User: The target is a bacterial CopZ zinc binding domain-containing protein: MSQFKTCPACGKIWLLRENFLKDAELSLVGYNVNFKQLELGLFLFNHTCGTTLAIPAGQFFDMYRGTIPAERMTDTPYCERHCKFQEDLSRCPVPCECAFVREIIQIIRNYPRGQRDLAPQG

The starting binder is a nanobody: QVQLVESGGGLVQAGGSLRLSCAASGSSFEIYRAGWYRQAPGKQRELVAAIFSSGIILYADSVKGRFTLSRDNAKNTVYLQMNSLKPEDTAVYYCNVRSDRTYWGQGTQVTVSS

Predicted complex (target, then binder):
Amino acid sequence: MSQFKTCPACGKIWLLRENFLKDAELSLVGYNVNFKQLELGLFLFNHTCGTTLAIPAGQFFDMYRGTIPAERMTDTPYCERHCKFQEDLSRCPVPCECAFVREIIQIIRNYPRGQRDLAPQG
Amino acid sequence: QVQLVESGGGLVQAGGSLRLSCAASGSSFEIYRAGWYRQAPGKQRELVAAIFSSGIILYADSVKGRFTLSRDNAKNTVYLQMNSLKPEDTAVYYCNVRSDRTYWGQGTQVTVSS
């Protein structure tokens, strides 16, 4: 059975997506949009080991429960250009096909996480 | 250019079932997302279900568990199996395909009587 993700730098293994999403050692720091294939866009997670992990956004699409506008607003005057900046994790307020991925970003950012031991033994 | 041909709509009693088909044709094209939107009178068009090229499927909450989207890649066709239909599902259903741009079918009427 394949793991959900293995860190190529430190070797840590997350067997299930839930394990990954709960892990306080990870923080979502970026989103690299793929405008042709939205599911192949990359969510970027910093790990406490010092590396950044890239996971295709499509691996989280089932978490979304809203509607998807049928049209792209990219490069129109109404687009606020959030998708042009990798570090921009904001919601998209316009009725654009891409906006649902930014709602998934909020779901991930607000996902309940386990805590590392807060005592100084690390 | 992509052309979309929808079929399978009609009138059905509440609790019944329908199966919609949408066949995509045209010169060389790659489909990135395919699915169904619907529009009831006086309302905005809304997503019903979509399948991405990877096989990932999204459903509107209002149809989840009742509708099943599937595709036959050999025929470039997507199917929407609609079970446990409710009067609220009454709408024109539009096939939608994302390729080089967004393409729409002409729409097929689904009417669910109580």

Where do they meet?

Advisor: The site combines the target's helical E39, G58, F61, D62, E97 and F100 with loop residues K36, Q37, R65 and T67 through R72. The binder contacts it through both CDR loops and framework, numbered here sequentially along the chain. All structures and binding effects are computational predictions, not measurements.

User: Explain what the binder substitution R33→Y does to predicted binding.

Advisor: It leaves predicted binding about unchanged. In CDR1, arginine forms a salt bridge with target E97, which tyrosine only grazes. Binder Y37 picks up a hydrogen bond to E97 and other contacts rearrange, perhaps compensating. The starting design remains the running best.

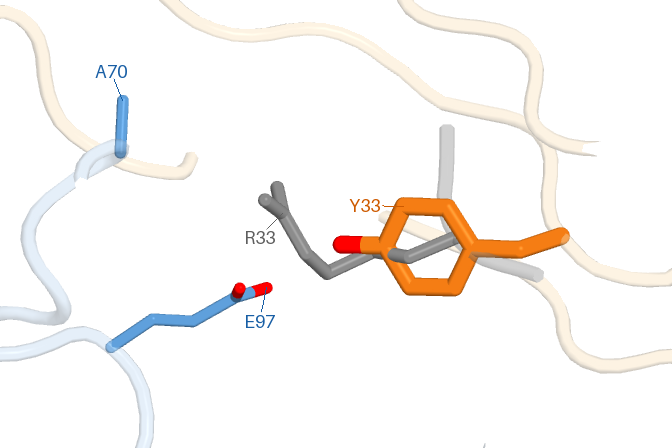
R33→Y near target A70 and E97, with the old side chain gray, the new one orange and target residues blue. Dashes in these pictures mark polar contacts in a single prediction; the description keeps to bonds found in a majority of the models.

User: Does modelled binding survive S53→G intact?

Advisor: Yes, and it improves. This CDR2 serine hydrogen-bonds to target Q37 and E39, while glycine keeps only the backbone bond to E39. The hydroxyl seems dispensable, though the contacts don't explain the gain. This candidate becomes the running best.

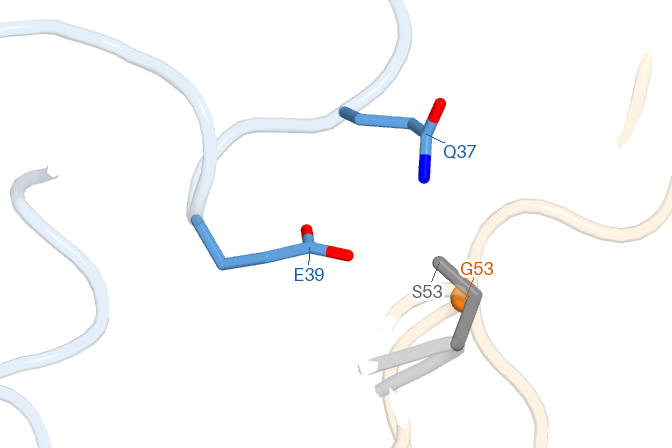
S53→G beside target Q37 and E39.

User: After L58→I, is the binder expected to bind more or less avidly?

Advisor: Apparently neither, so the running best stays. In CDR2, leucine rests against target F61, and isoleucine also reaches I68 and F100. Either greasy side chain seems to suit this hydrophobic patch.

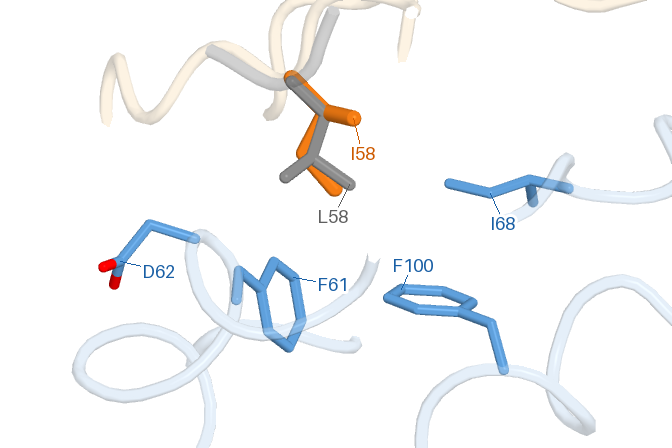
L58→I among target F61, D62, I68 and F100.

User: What does Y32→R do?

Advisor: It sharply impairs predicted binding. The CDR1 tyrosine lies against target K36 and Q37. Arginine loses Q37 and brings a positive charge near that of K36, so lost packing and repulsion may both contribute.

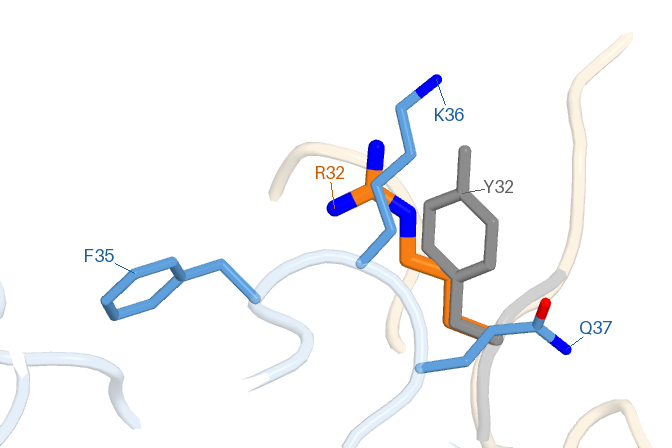
Y32→R by target F35, K36 and Q37.

User: Does binding hold up in the model with N96→Y?

Advisor: No, it weakens. The CDR3 asparagine hardly meets target A70, whereas tyrosine presses against it and hydrogen-bonds to its backbone. Binder R33 loses its own bond to that backbone, so the ring may be displacing a useful partner.

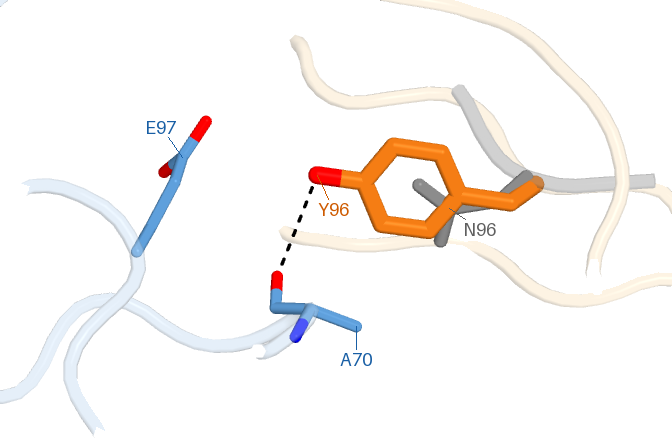
N96→Y near target A70 and E97.

User: Is predicted binding tighter or looser after R33→K?

Advisor: Looser, it seems. Lysine keeps the salt bridge to target E97 but lacks arginine's hydrogen bond to the A70 backbone. Charge alone appears insufficient, since arginine's broad guanidinium group can serve both partners at once.

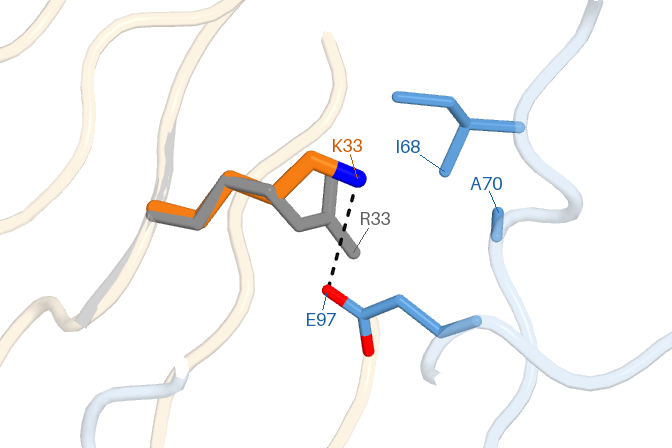
R33→K with target I68, A70 and E97.

User: Explain the effect of R33→S.

Advisor: Computed binding falls steeply. Serine makes no lasting target contact, giving up both E97 and A70, and binder Y37 and L47 lose their original hydrogen bonds to target I68 and T67. It is probably too short to span the gap.

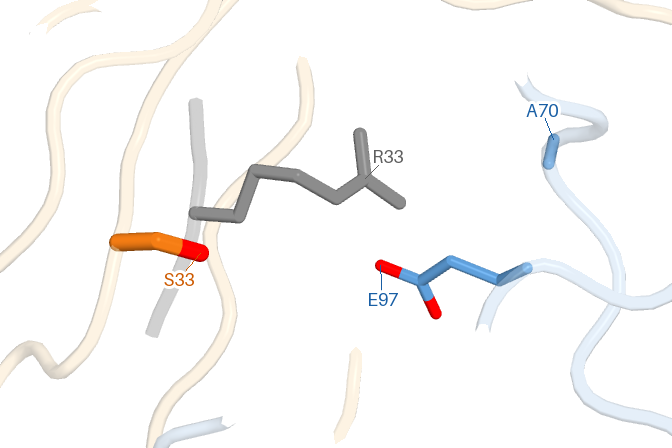
R33→S near target A70 and E97.

User: Does predicted binding come through T102→K intact?

Advisor: No, it weakens greatly. The CDR3 threonine fits against target A70 and E71 and hydrogen-bonds to the A70 backbone. Lysine merely brushes A70 and E97, and binder R33, Y37 and L47 lose hydrogen bonds to the same target loop. A long, charged side chain seems a poor fit here.

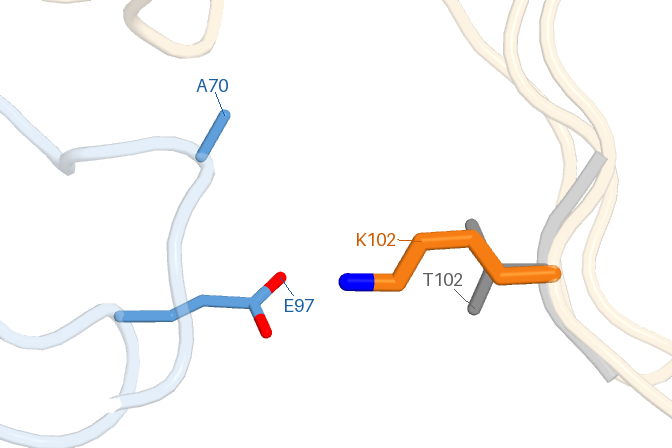
T102→K near target A70 and E97, with the old binder laid onto the new pose.

User: After F52→R, does it bind more or less avidly in the model?

Advisor: Much less avidly, it seems. The CDR2 phenylalanine nestles against target E39, F61 and F100. With arginine, the binder cannot be placed reliably, so its contacts are uncertain. A charge plausibly suits those two aromatic rings poorly, even with E39 nearby.

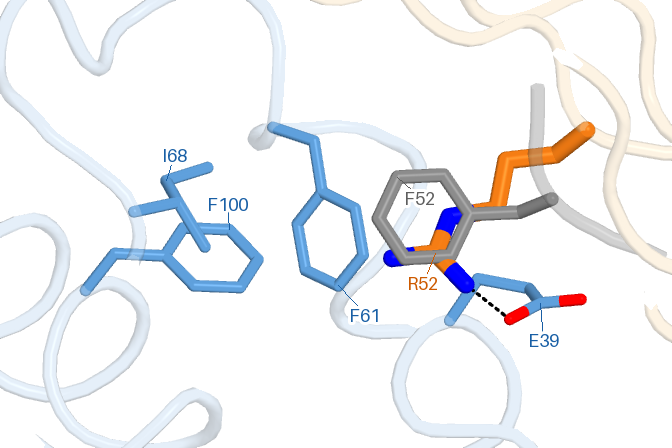
F52→R with target E39, F61, I68 and F100.

User: What does G53→M do?

Advisor: It enhances predicted binding. Methionine keeps glycine's backbone bond to target E39 and adds packing against Q37, while binder R33 settles closer against target E97. The flexible, nonpolar side chain probably covers surface that glycine leaves bare. This candidate is now the running best.

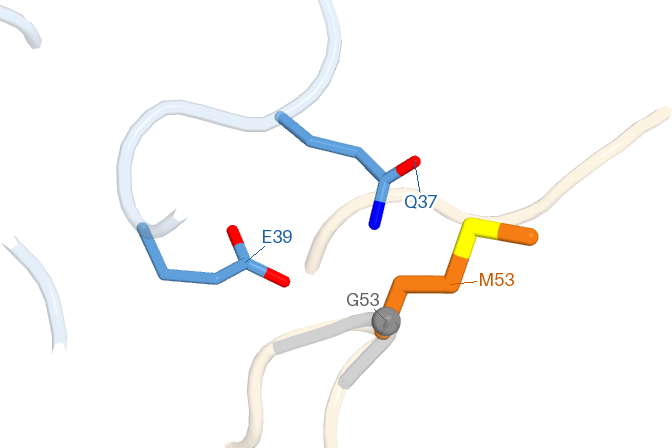
G53→M beside target Q37 and E39.

User: Is binding expected to survive Y32→L intact?

Advisor: No, it weakens. Leucine keeps tyrosine's contact with target K36 but misses Q37. Binder E30 gains a salt bridge to K36, while binder W104 loses its hydrogen bond to target E71. Leucine seems only a partial stand-in for the ring.

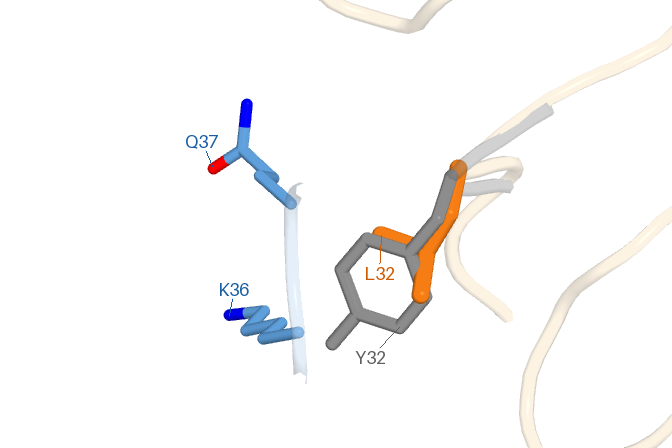
Y32→L by target K36 and Q37.

User: Does T102→R make modelled binding stronger or weaker?

Advisor: Far weaker, it seems. In the running best, threonine hydrogen-bonds to both target A70 and E71. The arginine candidate has no dependable pose, but the result echoes lysine's and suggests a spot too snug for long, positive side chains.

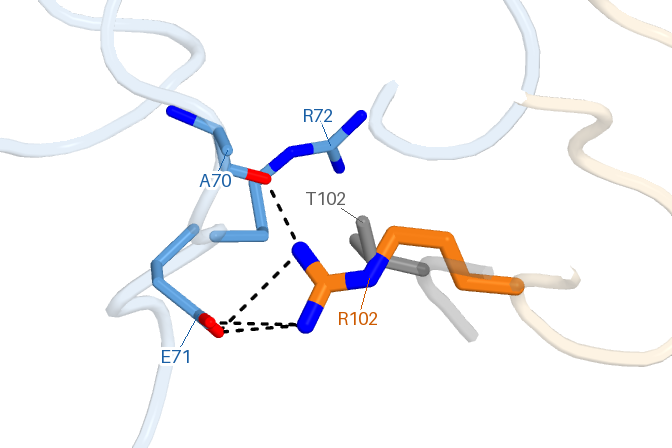
T102→R with target A70, E71 and R72.

User: Explain what R33→N does.

Advisor: It severely impairs predicted binding. Asparagine scarcely reaches target E97, and both the salt bridge and the A70 bond disappear. Size seems to matter here, since both short replacements fare badly while bulky tyrosine holds level in the starting design.

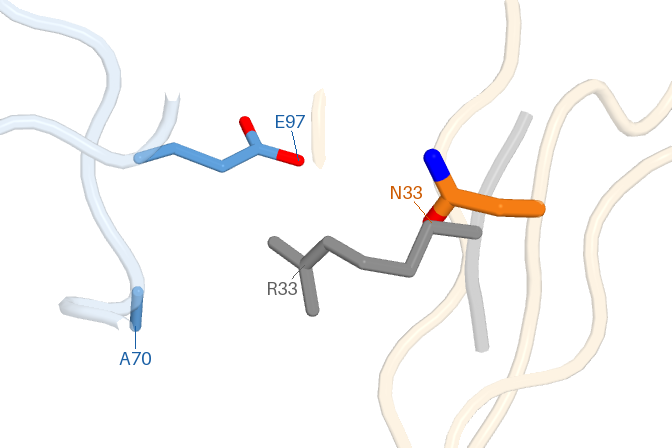
R33→N near target A70 and E97.

User: Does computed binding withstand F52→Q?

Advisor: No, it drops sharply. Glutamine still touches target E39 and F61 but loses F100, and binder L47 loses its backbone bond to target T67. A polar amide probably cannot replace a ring packed among other rings.

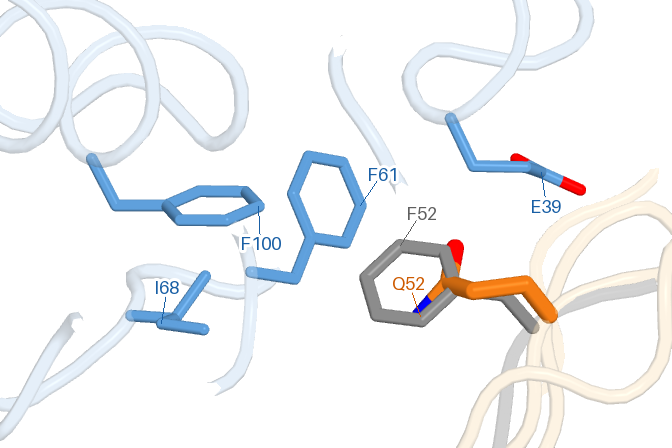
F52→Q with target E39, F61, I68 and F100.

User: After Y32→V, is binding predicted to be more or less avid?

Advisor: Much less avid. Valine touches target K36 and Q37 just as tyrosine does, so its own contacts don't explain the drop. Elsewhere, binder R33 and F52 lose packing with target E97 and F100, respectively, hinting that tyrosine helps seat the wider interface.

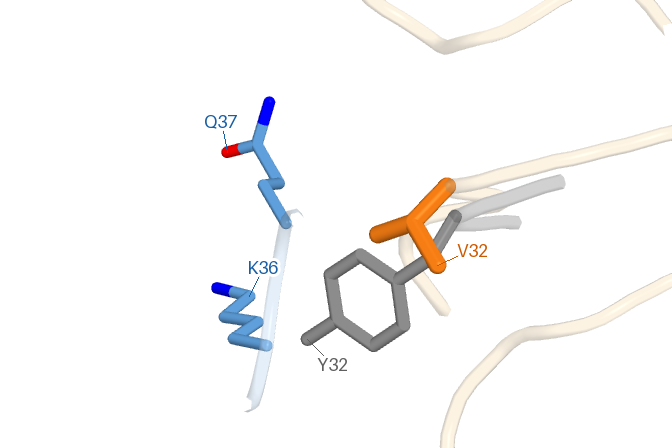
Y32→V by target K36 and Q37.

User: What is the effect of Y32→G?

Advisor: Predicted binding suffers heavily. With no side chain, the position loses its hold on target K36 and Q37. Every replacement tried here falls short of tyrosine, suggesting that its broad, uncharged ring matters.

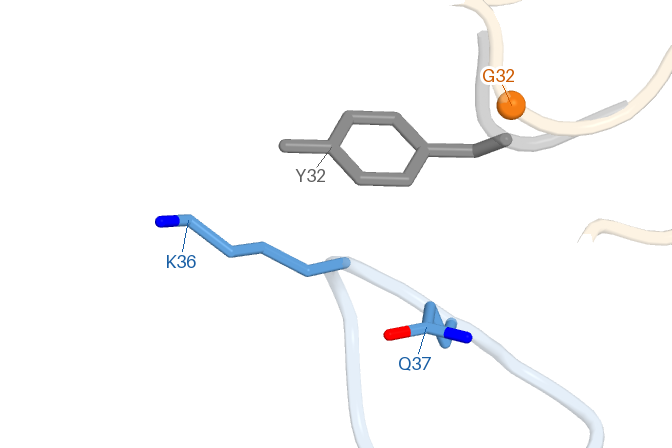
Y32→G by target K36 and Q37.

User: Does modelled binding stay intact with S54→H?

Advisor: No, it weakens greatly. This CDR2 serine sits against target E39 and hydrogen-bonds to it through both backbone and side chain. Histidine keeps no stable contact and the binder shifts, perhaps because the ring cannot fit.

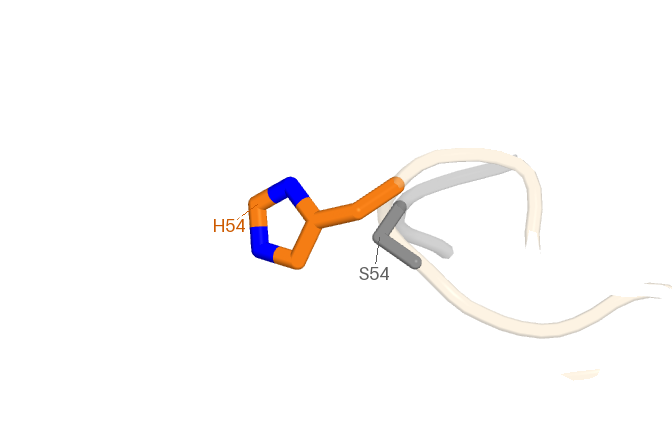
S54→H, with the old binder laid onto the new pose and no target residue close enough to draw.

User: After S54→N, should the binder bind more or less avidly?

Advisor: Far less avidly, by prediction. Asparagine preserves the backbone bond and packing with target E39 but loses the side-chain hydrogen bond. Together with histidine, this suggests that E39 needs a small, precisely placed hydroxyl.

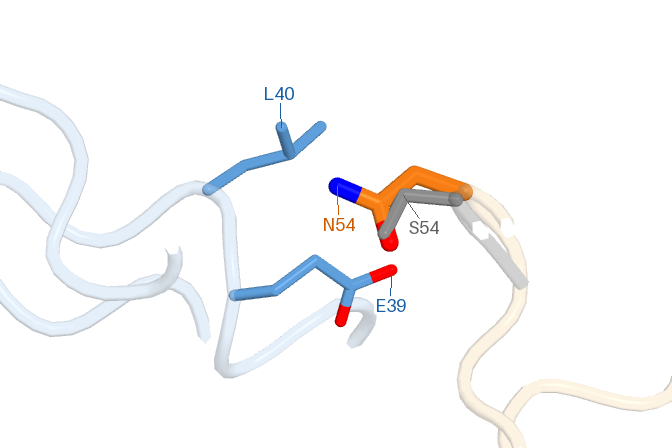
S54→N beside target E39 and L40.

User: Explain what F52→E does.

Advisor: It greatly impairs predicted binding. Glutamate abandons target F61 and F100 and puts a negative charge beside E39, which likely repels it. Binder R33, Y37 and L47 also lose their hydrogen bonds to the target loop.

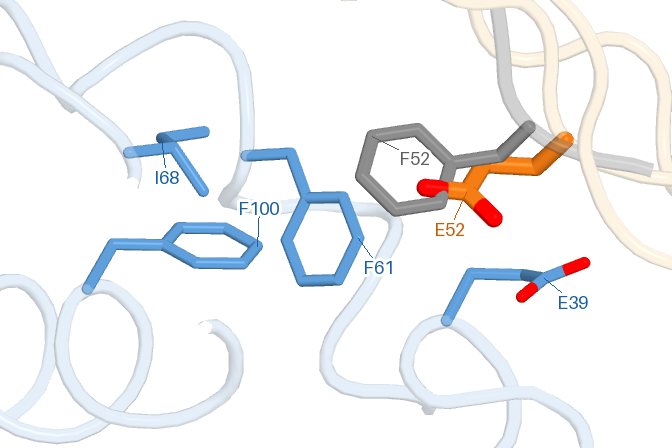
F52→E with target E39, F61, I68 and F100.

User: Which design comes out best overall?

Advisor: The G53→M candidate, whose only net substitution from the start is S53→M. It has a confidently modelled interface and is predicted to bind far better than the starting design.

Its sequence is: QVQLVESGGGLVQAGGSLRLSCAASGSSFEIYRAGWYRQAPGKQRELVAAIFMSGIILYADSVKGRFTLSRDNAKNTVYLQMNSLKPEDTAVYYCNVRSDRTYWGQGTQVTVSS

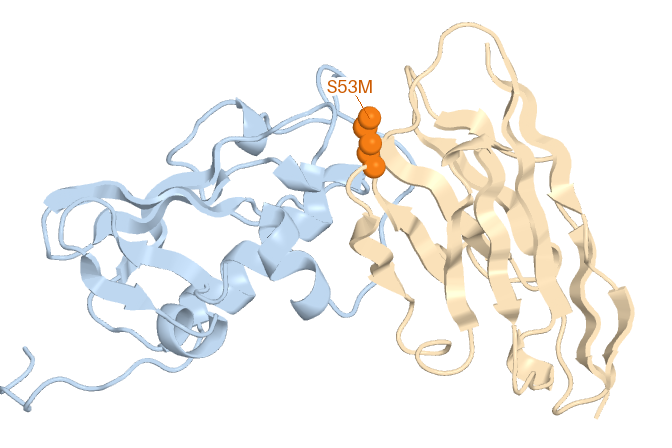
The final complex, with the target pale blue, the binder pale orange and the changed side chain, M53, as orange spheres.

User: What does this target want from a binder?

Advisor: The predictions favor aromatic rings at binder 52, against target F61 and F100, and at binder 32, against target K36 and Q37. Target E39 is best served by serine at binder 54 and a backbone bond from 53, where methionine also covers Q37. Binder 58 takes leucine or isoleucine.

They also favor arginine at binder 33, linking target E97 and A70, and compact threonine at binder 102, against target A70 and E71. Hydrogen bonds from framework Y37 and L47 to the same target loop look worth preserving.

They disfavor polar or charged side chains at binder 52, smaller or positive ones at 32, short ones at 33, larger ones at 54, tyrosine at 96 and long, positive ones at 102.